# Substitutions in a minibinder against a 3-hydroxyacyl-ACP dehydratase

Our target was a 3-hydroxyacyl-ACP dehydratase from Bacteroidota.

Target sequence: MFLNNLYTVEGITRNEAEIRATVLLNSNSPVYGAHFPGNPITPGACLVEMGRELCALVLEKNMFLEKADHVKFLKGIHPEETPHIEYLILPEYLKEQDVWKIRIEVTGGNVQMTKMVLWLKEIVSV

Starting binder: SKQDERAFKEMMEYFEAVAQKLKDYFKKEDPEFLRRFIEVILIMLLSSPQDLSKLIKIVQDLLKRLN

Here is the predicted structure of the unmutated complex.
């Protein structure tokens, strides 16, 4: 899991319509040695998987990432400059399709960094 | 389409090259992180095929920087 390796959860607040998760990036993660040497930038794929993991955590469900669309990387997230980021999570369950359509906005220092829509399907264990 | 199938195959070859480079940074002790990282990239690419050339260029640039 990326949780507790790439990032840690500092806090979660929620109401009926939205969830806000504050996370701390681990600038010592090996991923930053690879992406990119001498210029650490949080990979977009990591931001997507963090989104899935945070959604699974807050919804208390085992969730499969079916699709990630409308992904926009507006500003690079440098873990030394912006170690604390916030995930605004706006979940919507679509009953006919049995899928969660979840809008996510990622901010750091009140600057919008990334936007995405995750399509998550619950995995039901036997 | 056949054109999309060829673009997907070329993309898979680039991701395998990236995965090979990343092995040196993740060590064998963390293969699950690397596997999941690649899986997410593939899901993102399959979600928006119109952006494949953009993502291929990003992966190519990454490979050059890792040299």
């Amino acid at each position: 899991m990326f949780l507790n390796n790439l990032y840690t959860v500092e806090g979660i607040t929620r109401n009926e319509a939205e969830i806000r998760a504050t996370v701390l990036l681990n600038s010592n993660s090996p991923v930053y040695g690879a992406h990119f040497p001498g210029n650490p930038i949080t990979p977009g794929a990591c931001l997507v998987e963090m989104g899935r993991e945070l959604c699974a955590l807050v919804l208390e469900k085992n969730m499969f990432l079916e699709k990630a669309d409308h992904v926009k990387f507006l500003k690079g997230i440098h873990p030394e400059e912006t170690p604390h980021i916030e995930y605004l999570i706006l979940p919507e369950y679509l009953k006919e399709q049995d899928v969660w359509k979840i809008r996510i906005e990622v901010t750091g220092g009140n600057v919008q960094m990334t936007k995405m829509v995750l399509w998550l399907k619950e995995i039901v264990s036997v | 389409s056949k054109q999309d199938e060829r673009a997907f195959k070329e993309m898979m070859e680039y991701f395998e090259a990236v995965a090979q480079k990343l092995k040196d940074y993740f060590k064998k002790e963390d293969p699950e992180f690397l596997r999941r990282f690649i899986e997410v990239i593939l899901i993102m690419l399959l979600s928006s095929p119109q952006d494949l050339s953009k993502l291929i260029k990003i992966v190519q640039d990454l490979l050059k920087r890792l040299n």

Nothing here was measured at the bench: every structure and every effect on binding was a model's prediction.

1. Let's begin with F33R. The binder's Phe33, in its second helix, rested against the target's Phe2 and Val31. With this substitution, predicted affinity fell far below that of the starting design, which we kept. The mutant could not be placed reliably on the target. Presumably a charged side chain was a poor partner for those greasy residues.

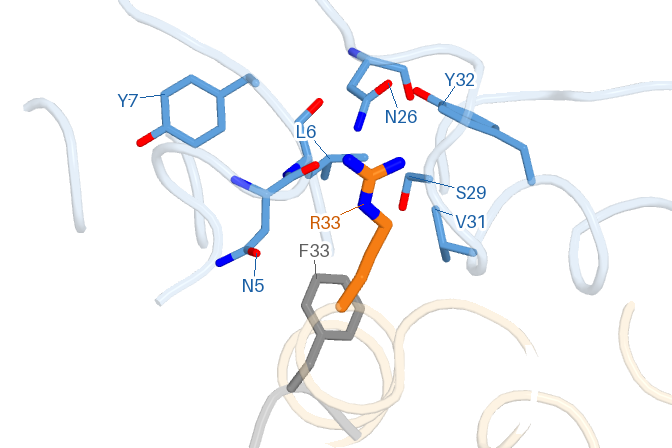
F33R laid onto the earlier pose, with the old side chain gray, the new one orange and target residues, including Asn5, Val31 and Tyr32, blue. These views use one predicted model apiece and draw its polar contacts as dashes; some don't hold up in repeat predictions, and the text doesn't count them.

2. Next came R36S, a turn along the same helix. The binder's Arg36 touched the target's Phe2 and formed a salt bridge with its Glu49, though the target's positive Arg52 lay close by. Here was the takeaway: predicted binding deteriorated sharply, so arginine stayed. No dependable complex emerged, but serine probably lacked both the reach and the charge for those contacts.

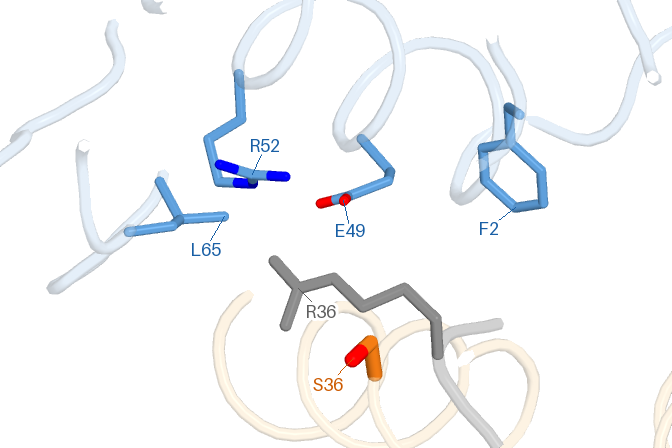
R36S beside the target's Phe2, Glu49, Arg52 and Leu65.

3. S47W changed the far end of that helix, where the binder's Ser47 lay against the target's Lys67 and Ala68 and hydrogen-bonded to the latter's backbone. The sequence containing S47W was predicted to bind much more loosely, and was set aside. Its position was uncertain. A large indole ring would be unlikely to fit where a small hydroxyl had met the backbone.

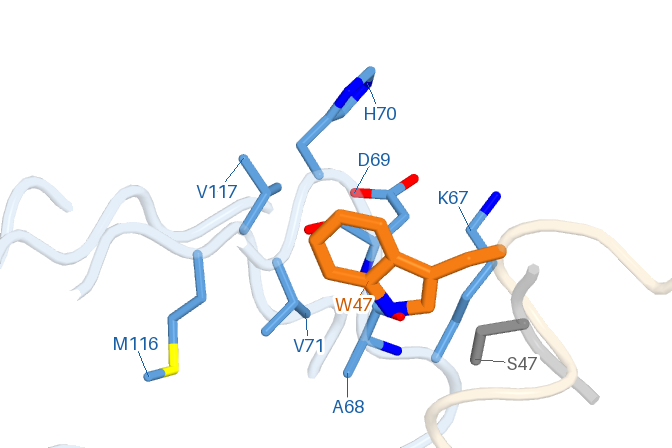
S47W laid onto the earlier pose, near the target's Lys67, Ala68 and Asp69.

4. R36D reversed the charge of the binder residue that paired with the target's Glu49. Compared with the best design so far, still the starting one, it produced far looser modelled binding. There was no trustworthy structure to inspect, but aspartate would be expected to repel Glu49 and, like serine, to fall short of the target's Phe2.

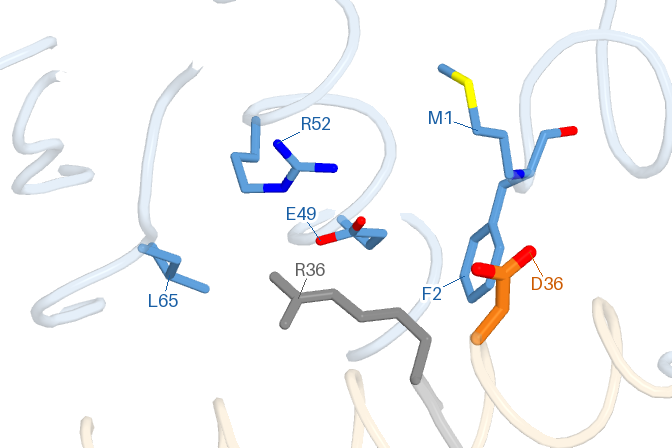
R36D laid onto the earlier pose, near the target's Phe2, Glu49 and Arg52.

5. F33Y added just a hydroxyl to the binder ring that met the target's Phe2 and Val31. The F33Y mutant lost a great deal of predicted affinity and was dropped. Its contacts were left unresolved. Taken with the arginine result, this suggested that the patch disliked polar groups, even on an aromatic ring.

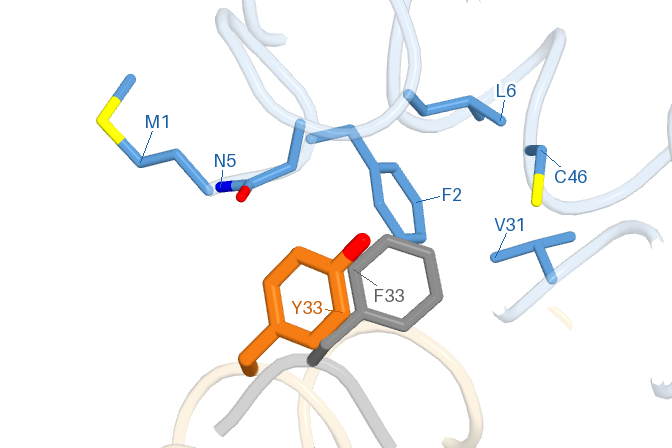
F33Y among the target's Phe2, Asn5, Val31 and Cys46.

6. Now consider I43T. The binder's Ile43, also in the second helix, leaned on the target's Leu65. With this substitution, computed affinity decreased relative to the best design so far, though less steeply than in the earlier mutants, and isoleucine stayed. The model settled on no clear arrangement. Threonine, smaller and more polar, probably offered the leucine less hydrophobic surface.

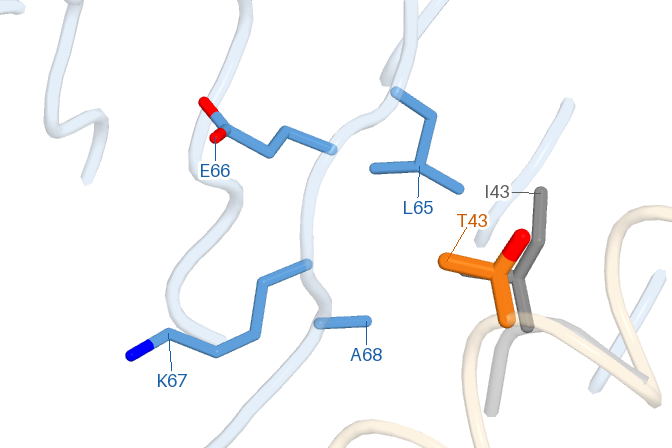
I43T beside the target's Leu65, Glu66, Lys67 and Ala68.

7. V40W altered the middle of that helix, where the binder's Val40 sat against the target's Ala45, Val48 and Glu49. The takeaway was that predicted binding became far worse, leaving the starting design in the lead. No convincing fit was found. Valine lay directly against a target helix, so there was probably no room for tryptophan.

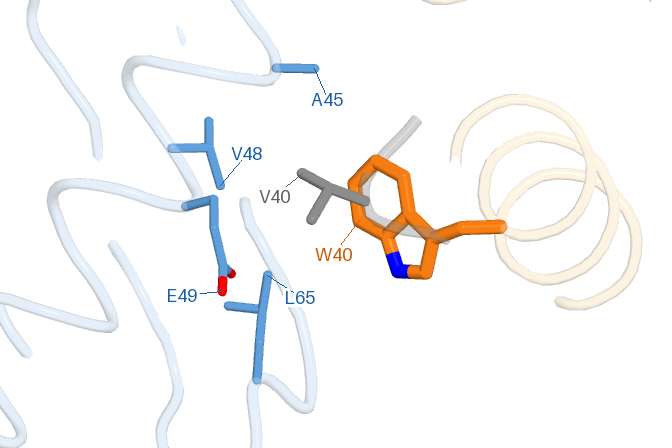
V40W laid onto the earlier pose, with the target's Ala45, Val48, Glu49 and Leu65.

8. F15D took us to the binder's first helix, where Phe15 had no consistent contact with the target. The sequence containing F15D was predicted to bind much more tightly, and became the best design so far. Asp15 itself only grazed the target's His35. Elsewhere, the binder's Met11 gained the target's Phe73, and the binder's Val18 replaced its Tyr25 against the target's Ala34. Removing a bulky ring may have let the helix settle differently; the aspartate's own contact did not explain so large a gain.

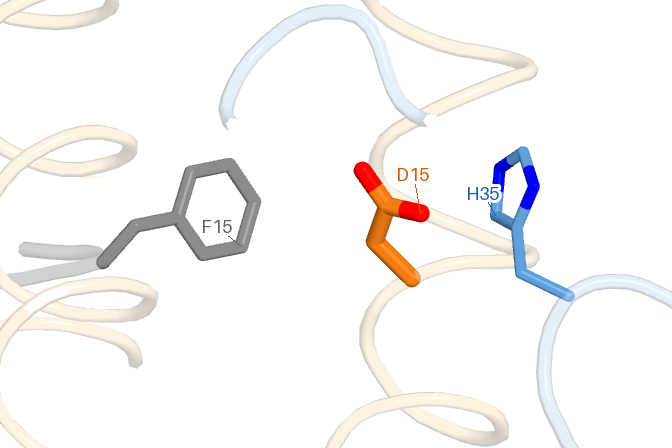
F15D near the target's His35, with the old binder laid onto the new pose.

9. With Asp15 carried forward, V40H replaced the binder valine that nestled against the target's Ala45, Val48 and Glu49. Compared with the best design so far, it produced much looser predicted binding and was discarded. Its placement was doubtful. Histidine is smaller than tryptophan, but was probably still too bulky here, and too polar as well.

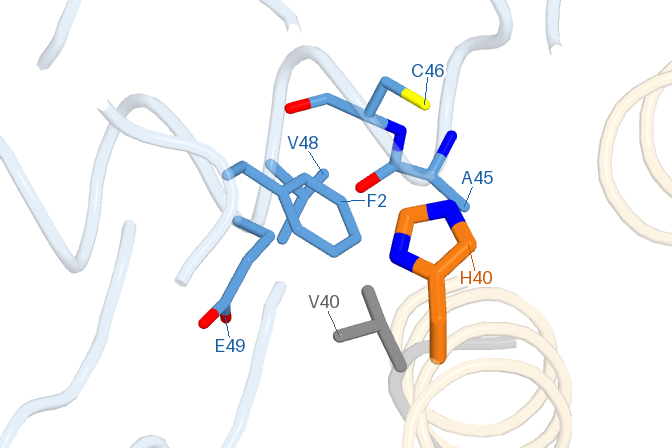
V40H laid onto the earlier pose, near the target's Ala45, Val48 and Glu49.

10. L22G removed a side chain from the first helix, where the binder's Leu22 touched the target's Val31 and Ala34. The L22G mutant gained a great deal of predicted affinity and was carried forward. Gly22 merely brushed Ala34, and the binder's Val18 lost its contact there. However, the binder's Asp4 now formed a salt bridge with the target's Lys72, and the binder's Met11 reached the target's Ile41. Glycine usually destabilizes helices, but here the freed space may have let this one lie more favorably.

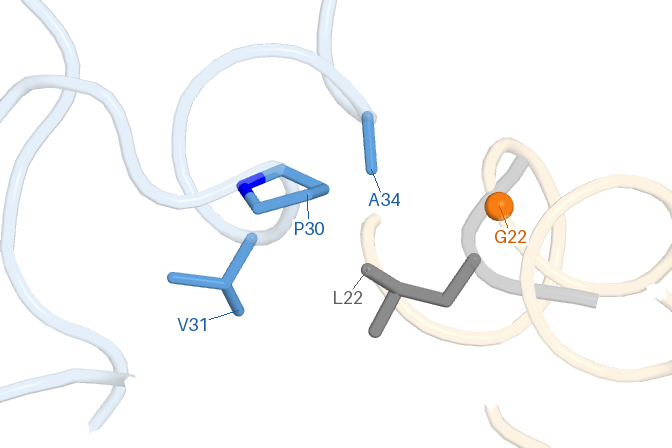
L22G beside the target's Pro30, Val31 and Ala34.

11. On that background, S47I replaced the binder serine that still hydrogen-bonded to the backbone of the target's Ala68. Modelled affinity fell steeply relative to the best design so far, so serine remained. The new contacts could not be established. Isoleucine's side chain cannot hydrogen-bond and, like tryptophan, may have crowded the target's backbone.

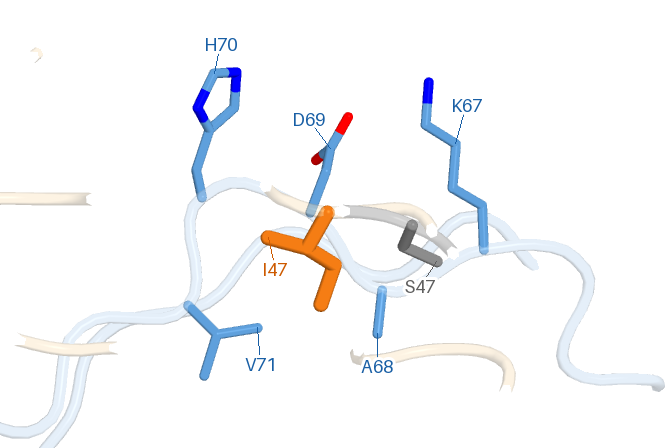
S47I laid onto the earlier pose, near the target's Lys67, Ala68 and Asp69.

12. D4L changed the start of the first helix, where the binder's Asp4 paired with the target's Lys72. Here was the takeaway: computed binding deteriorated badly, and aspartate was retained. The prediction gave no reliable complex. Since leucine cannot form a salt bridge, a reasonable inference was that the charge pair helped hold this end of the helix.

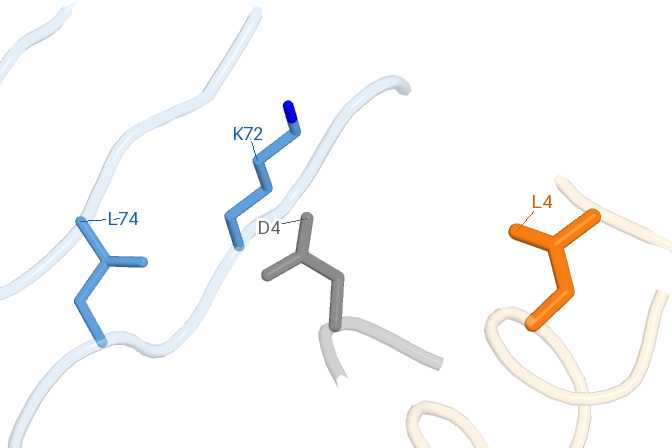
D4L laid onto the earlier pose, with the target's Lys72 and Leu74.

13. Then came D15A. In the design carrying Gly22, the binder's Asp15 lay on the target's Pro43 and Gly44 and hydrogen-bonded to the target backbone at Gly44 and Ala45. The sequence containing D15A was predicted to bind far more loosely, and was not kept. Ala15 made no lasting contact. The binder's Phe8 lost the target's Val71 and Phe73, and the binder's Met11 lost the target's Ile41, although binder residues Ala7 and Tyr14 gained the target's Phe73 and Ala34, respectively. Gly44 and Ala45 begin a target helix, where free backbone NH groups welcome a carboxylate, so aspartate had probably served as a cap.

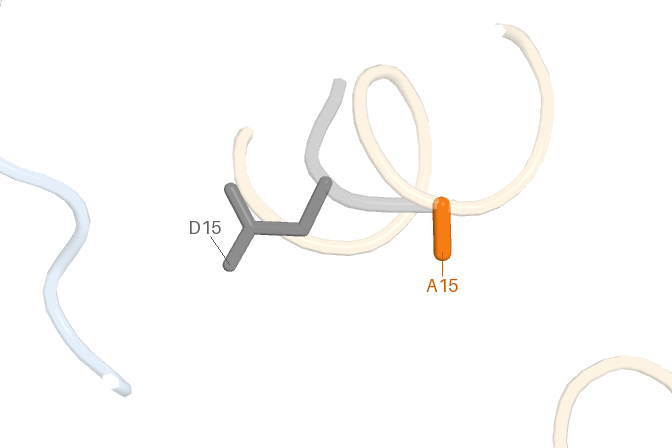
D15A with the old binder laid onto the new pose and no target residue close enough to draw.

14. F37H returned us to the second helix, where the binder's Phe37 covered the target's Pro43, Ala45 and Cys46. Compared with the best design so far, it produced much looser computed binding, so phenylalanine stayed. How the mutant would sit was unclear. Histidine's smaller, polar ring was probably a poor match for this largely nonpolar surface.

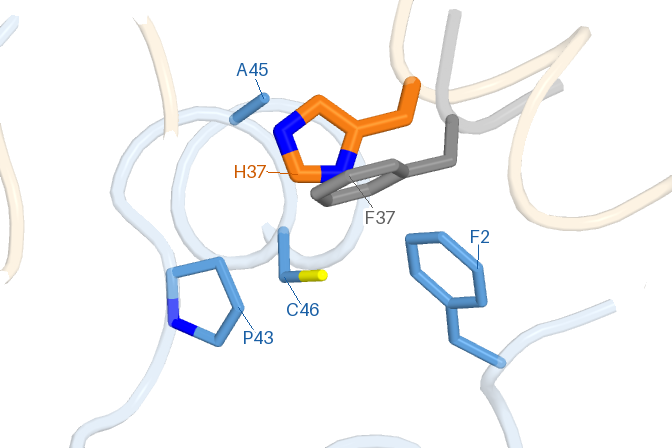
F37H among the target's Phe2, Pro43, Ala45 and Cys46.

15. K23F replaced the binder's Lys23, a first-helix residue with no regular partner on the target. The K23F mutant gained predicted affinity, though less dramatically than F15D or L22G had, and became the best design so far. Phe23 made no persistent contact either, while the binder's Met12 picked up the target's Phe73. The effect may have run through the binder's own packing, but the contacts left the cause open.

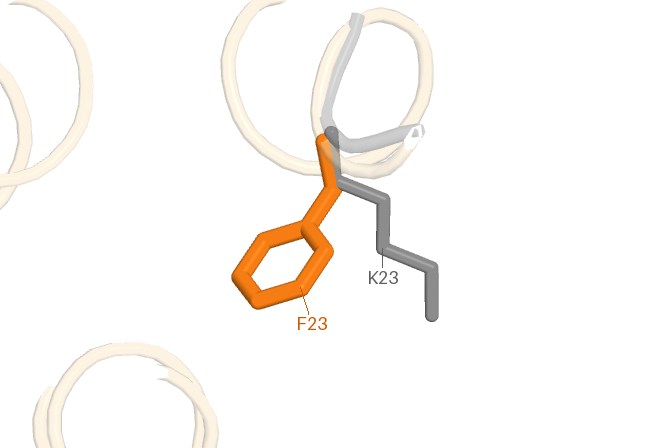
K23F, with no target residue near enough to draw.

16. With Phe23 in place, F33M put a flexible chain where the binder's ring met the target's Phe2 and Val31. Predicted affinity roughly matched that of the best design so far, which was kept. Met33 held on to Phe2 and exchanged Val31 for the target's Asn5. The binder's Tyr25 gained the target's Gly33 and Ala34, and the binder's Phe26 also reached Ala34. Set beside arginine and tyrosine, methionine suggested that nonpolar character mattered more here than a ring.

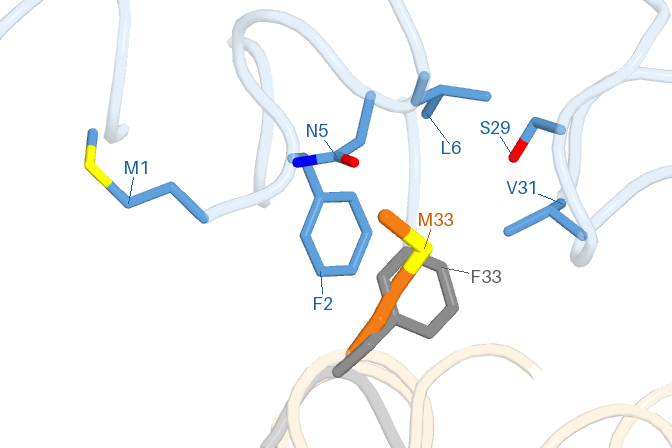
F33M among the target's Phe2, Asn5, Leu6 and Val31.

17. V40E introduced a charge where the binder's valine touched the target's Ala45, Val48 and Glu49. The takeaway was a large deterioration in predicted binding, so valine stayed. No well-defined complex resulted. Glutamate might have been repelled by Glu49 and, like tryptophan and histidine, was probably too large for a snug, mostly hydrophobic spot.

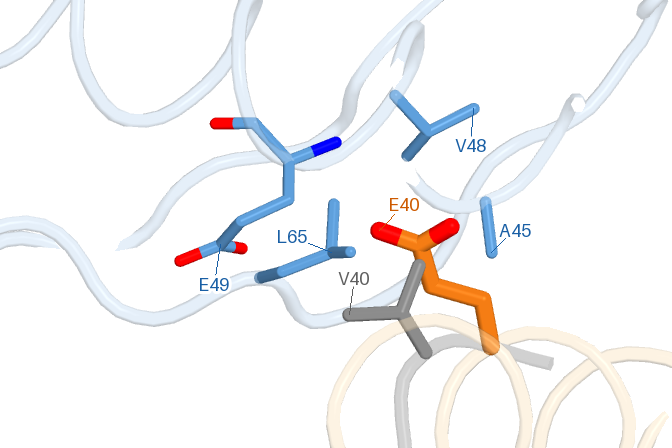
V40E laid onto the earlier pose, with the target's Ala45, Val48, Glu49 and Leu65.

18. D15P replaced the binder aspartate that touched the target's Pro43 and hydrogen-bonded to the target backbone at Gly44 and Ala45. The sequence containing D15P was expected to bind much more loosely, and was rejected. Pro15 found no stable partner, and the binder shifted. Its Ala17 met the target's Phe36, but it lost the salt bridge from Asp4, and its Phe8 and Met11 left the target's Val71 and Ile41, respectively. Like alanine, proline could not supply the presumed cap, and it may also have distorted the binder's helix.

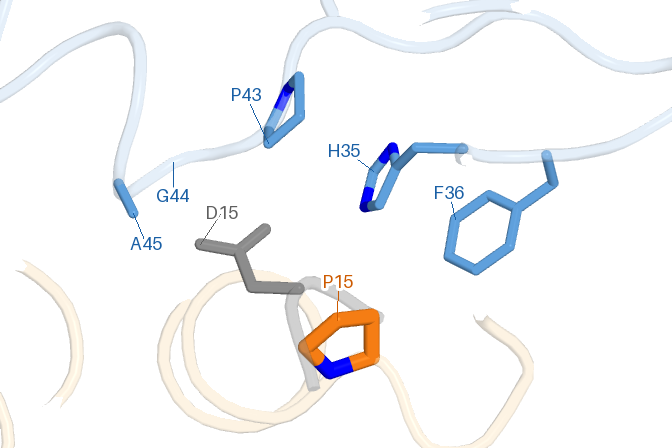
D15P near the target's His35, Phe36, Pro43, Gly44 and Ala45.

The best design overall was F15D+L22G+K23F, with a confidently modelled interface and far better predicted binding than the start.

Final binder: SKQDERAFKEMMEYDEAVAQKGFDYFKKEDPEFLRRFIEVILIMLLSSPQDLSKLIKIVQDLLKRLN

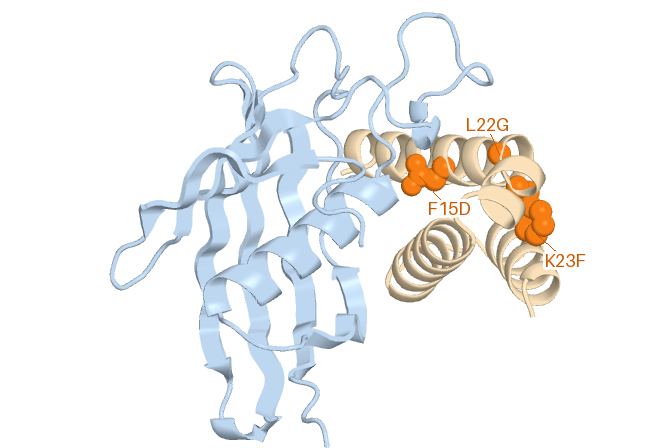
The whole final complex, with the target pale blue, the binder pale orange and the F15D+L22G+K23F substitutions as orange spheres.

So what did this target want? Along the binder's second helix, the predictions favored fitted nonpolar side chains: phenylalanine or methionine at 33 against the target's Phe2, phenylalanine at 37 over the target's Pro43, Ala45 and Cys46, a compact valine at 40, and isoleucine at 43 against the target's Leu65. They also favored arginine at 36, paired with the target's Glu49, and a small serine at 47, bonded to the backbone of the target's Ala68.

Along the first helix, they favored aspartate at 15 to cap the target helix at Gly44 and Ala45, and aspartate at 4 opposite the target's Lys72. Glycine at 22 and phenylalanine at 23 seemed to help indirectly. The binder's Phe8, Met11 and Met12 gathered on the target's Phe73, although no mutant tested them. The predictions argued against polar groups at binder positions 33, 37 and 43, against bulk at 40 and 47, and against giving up the charged side chains at 4, 15 and 36.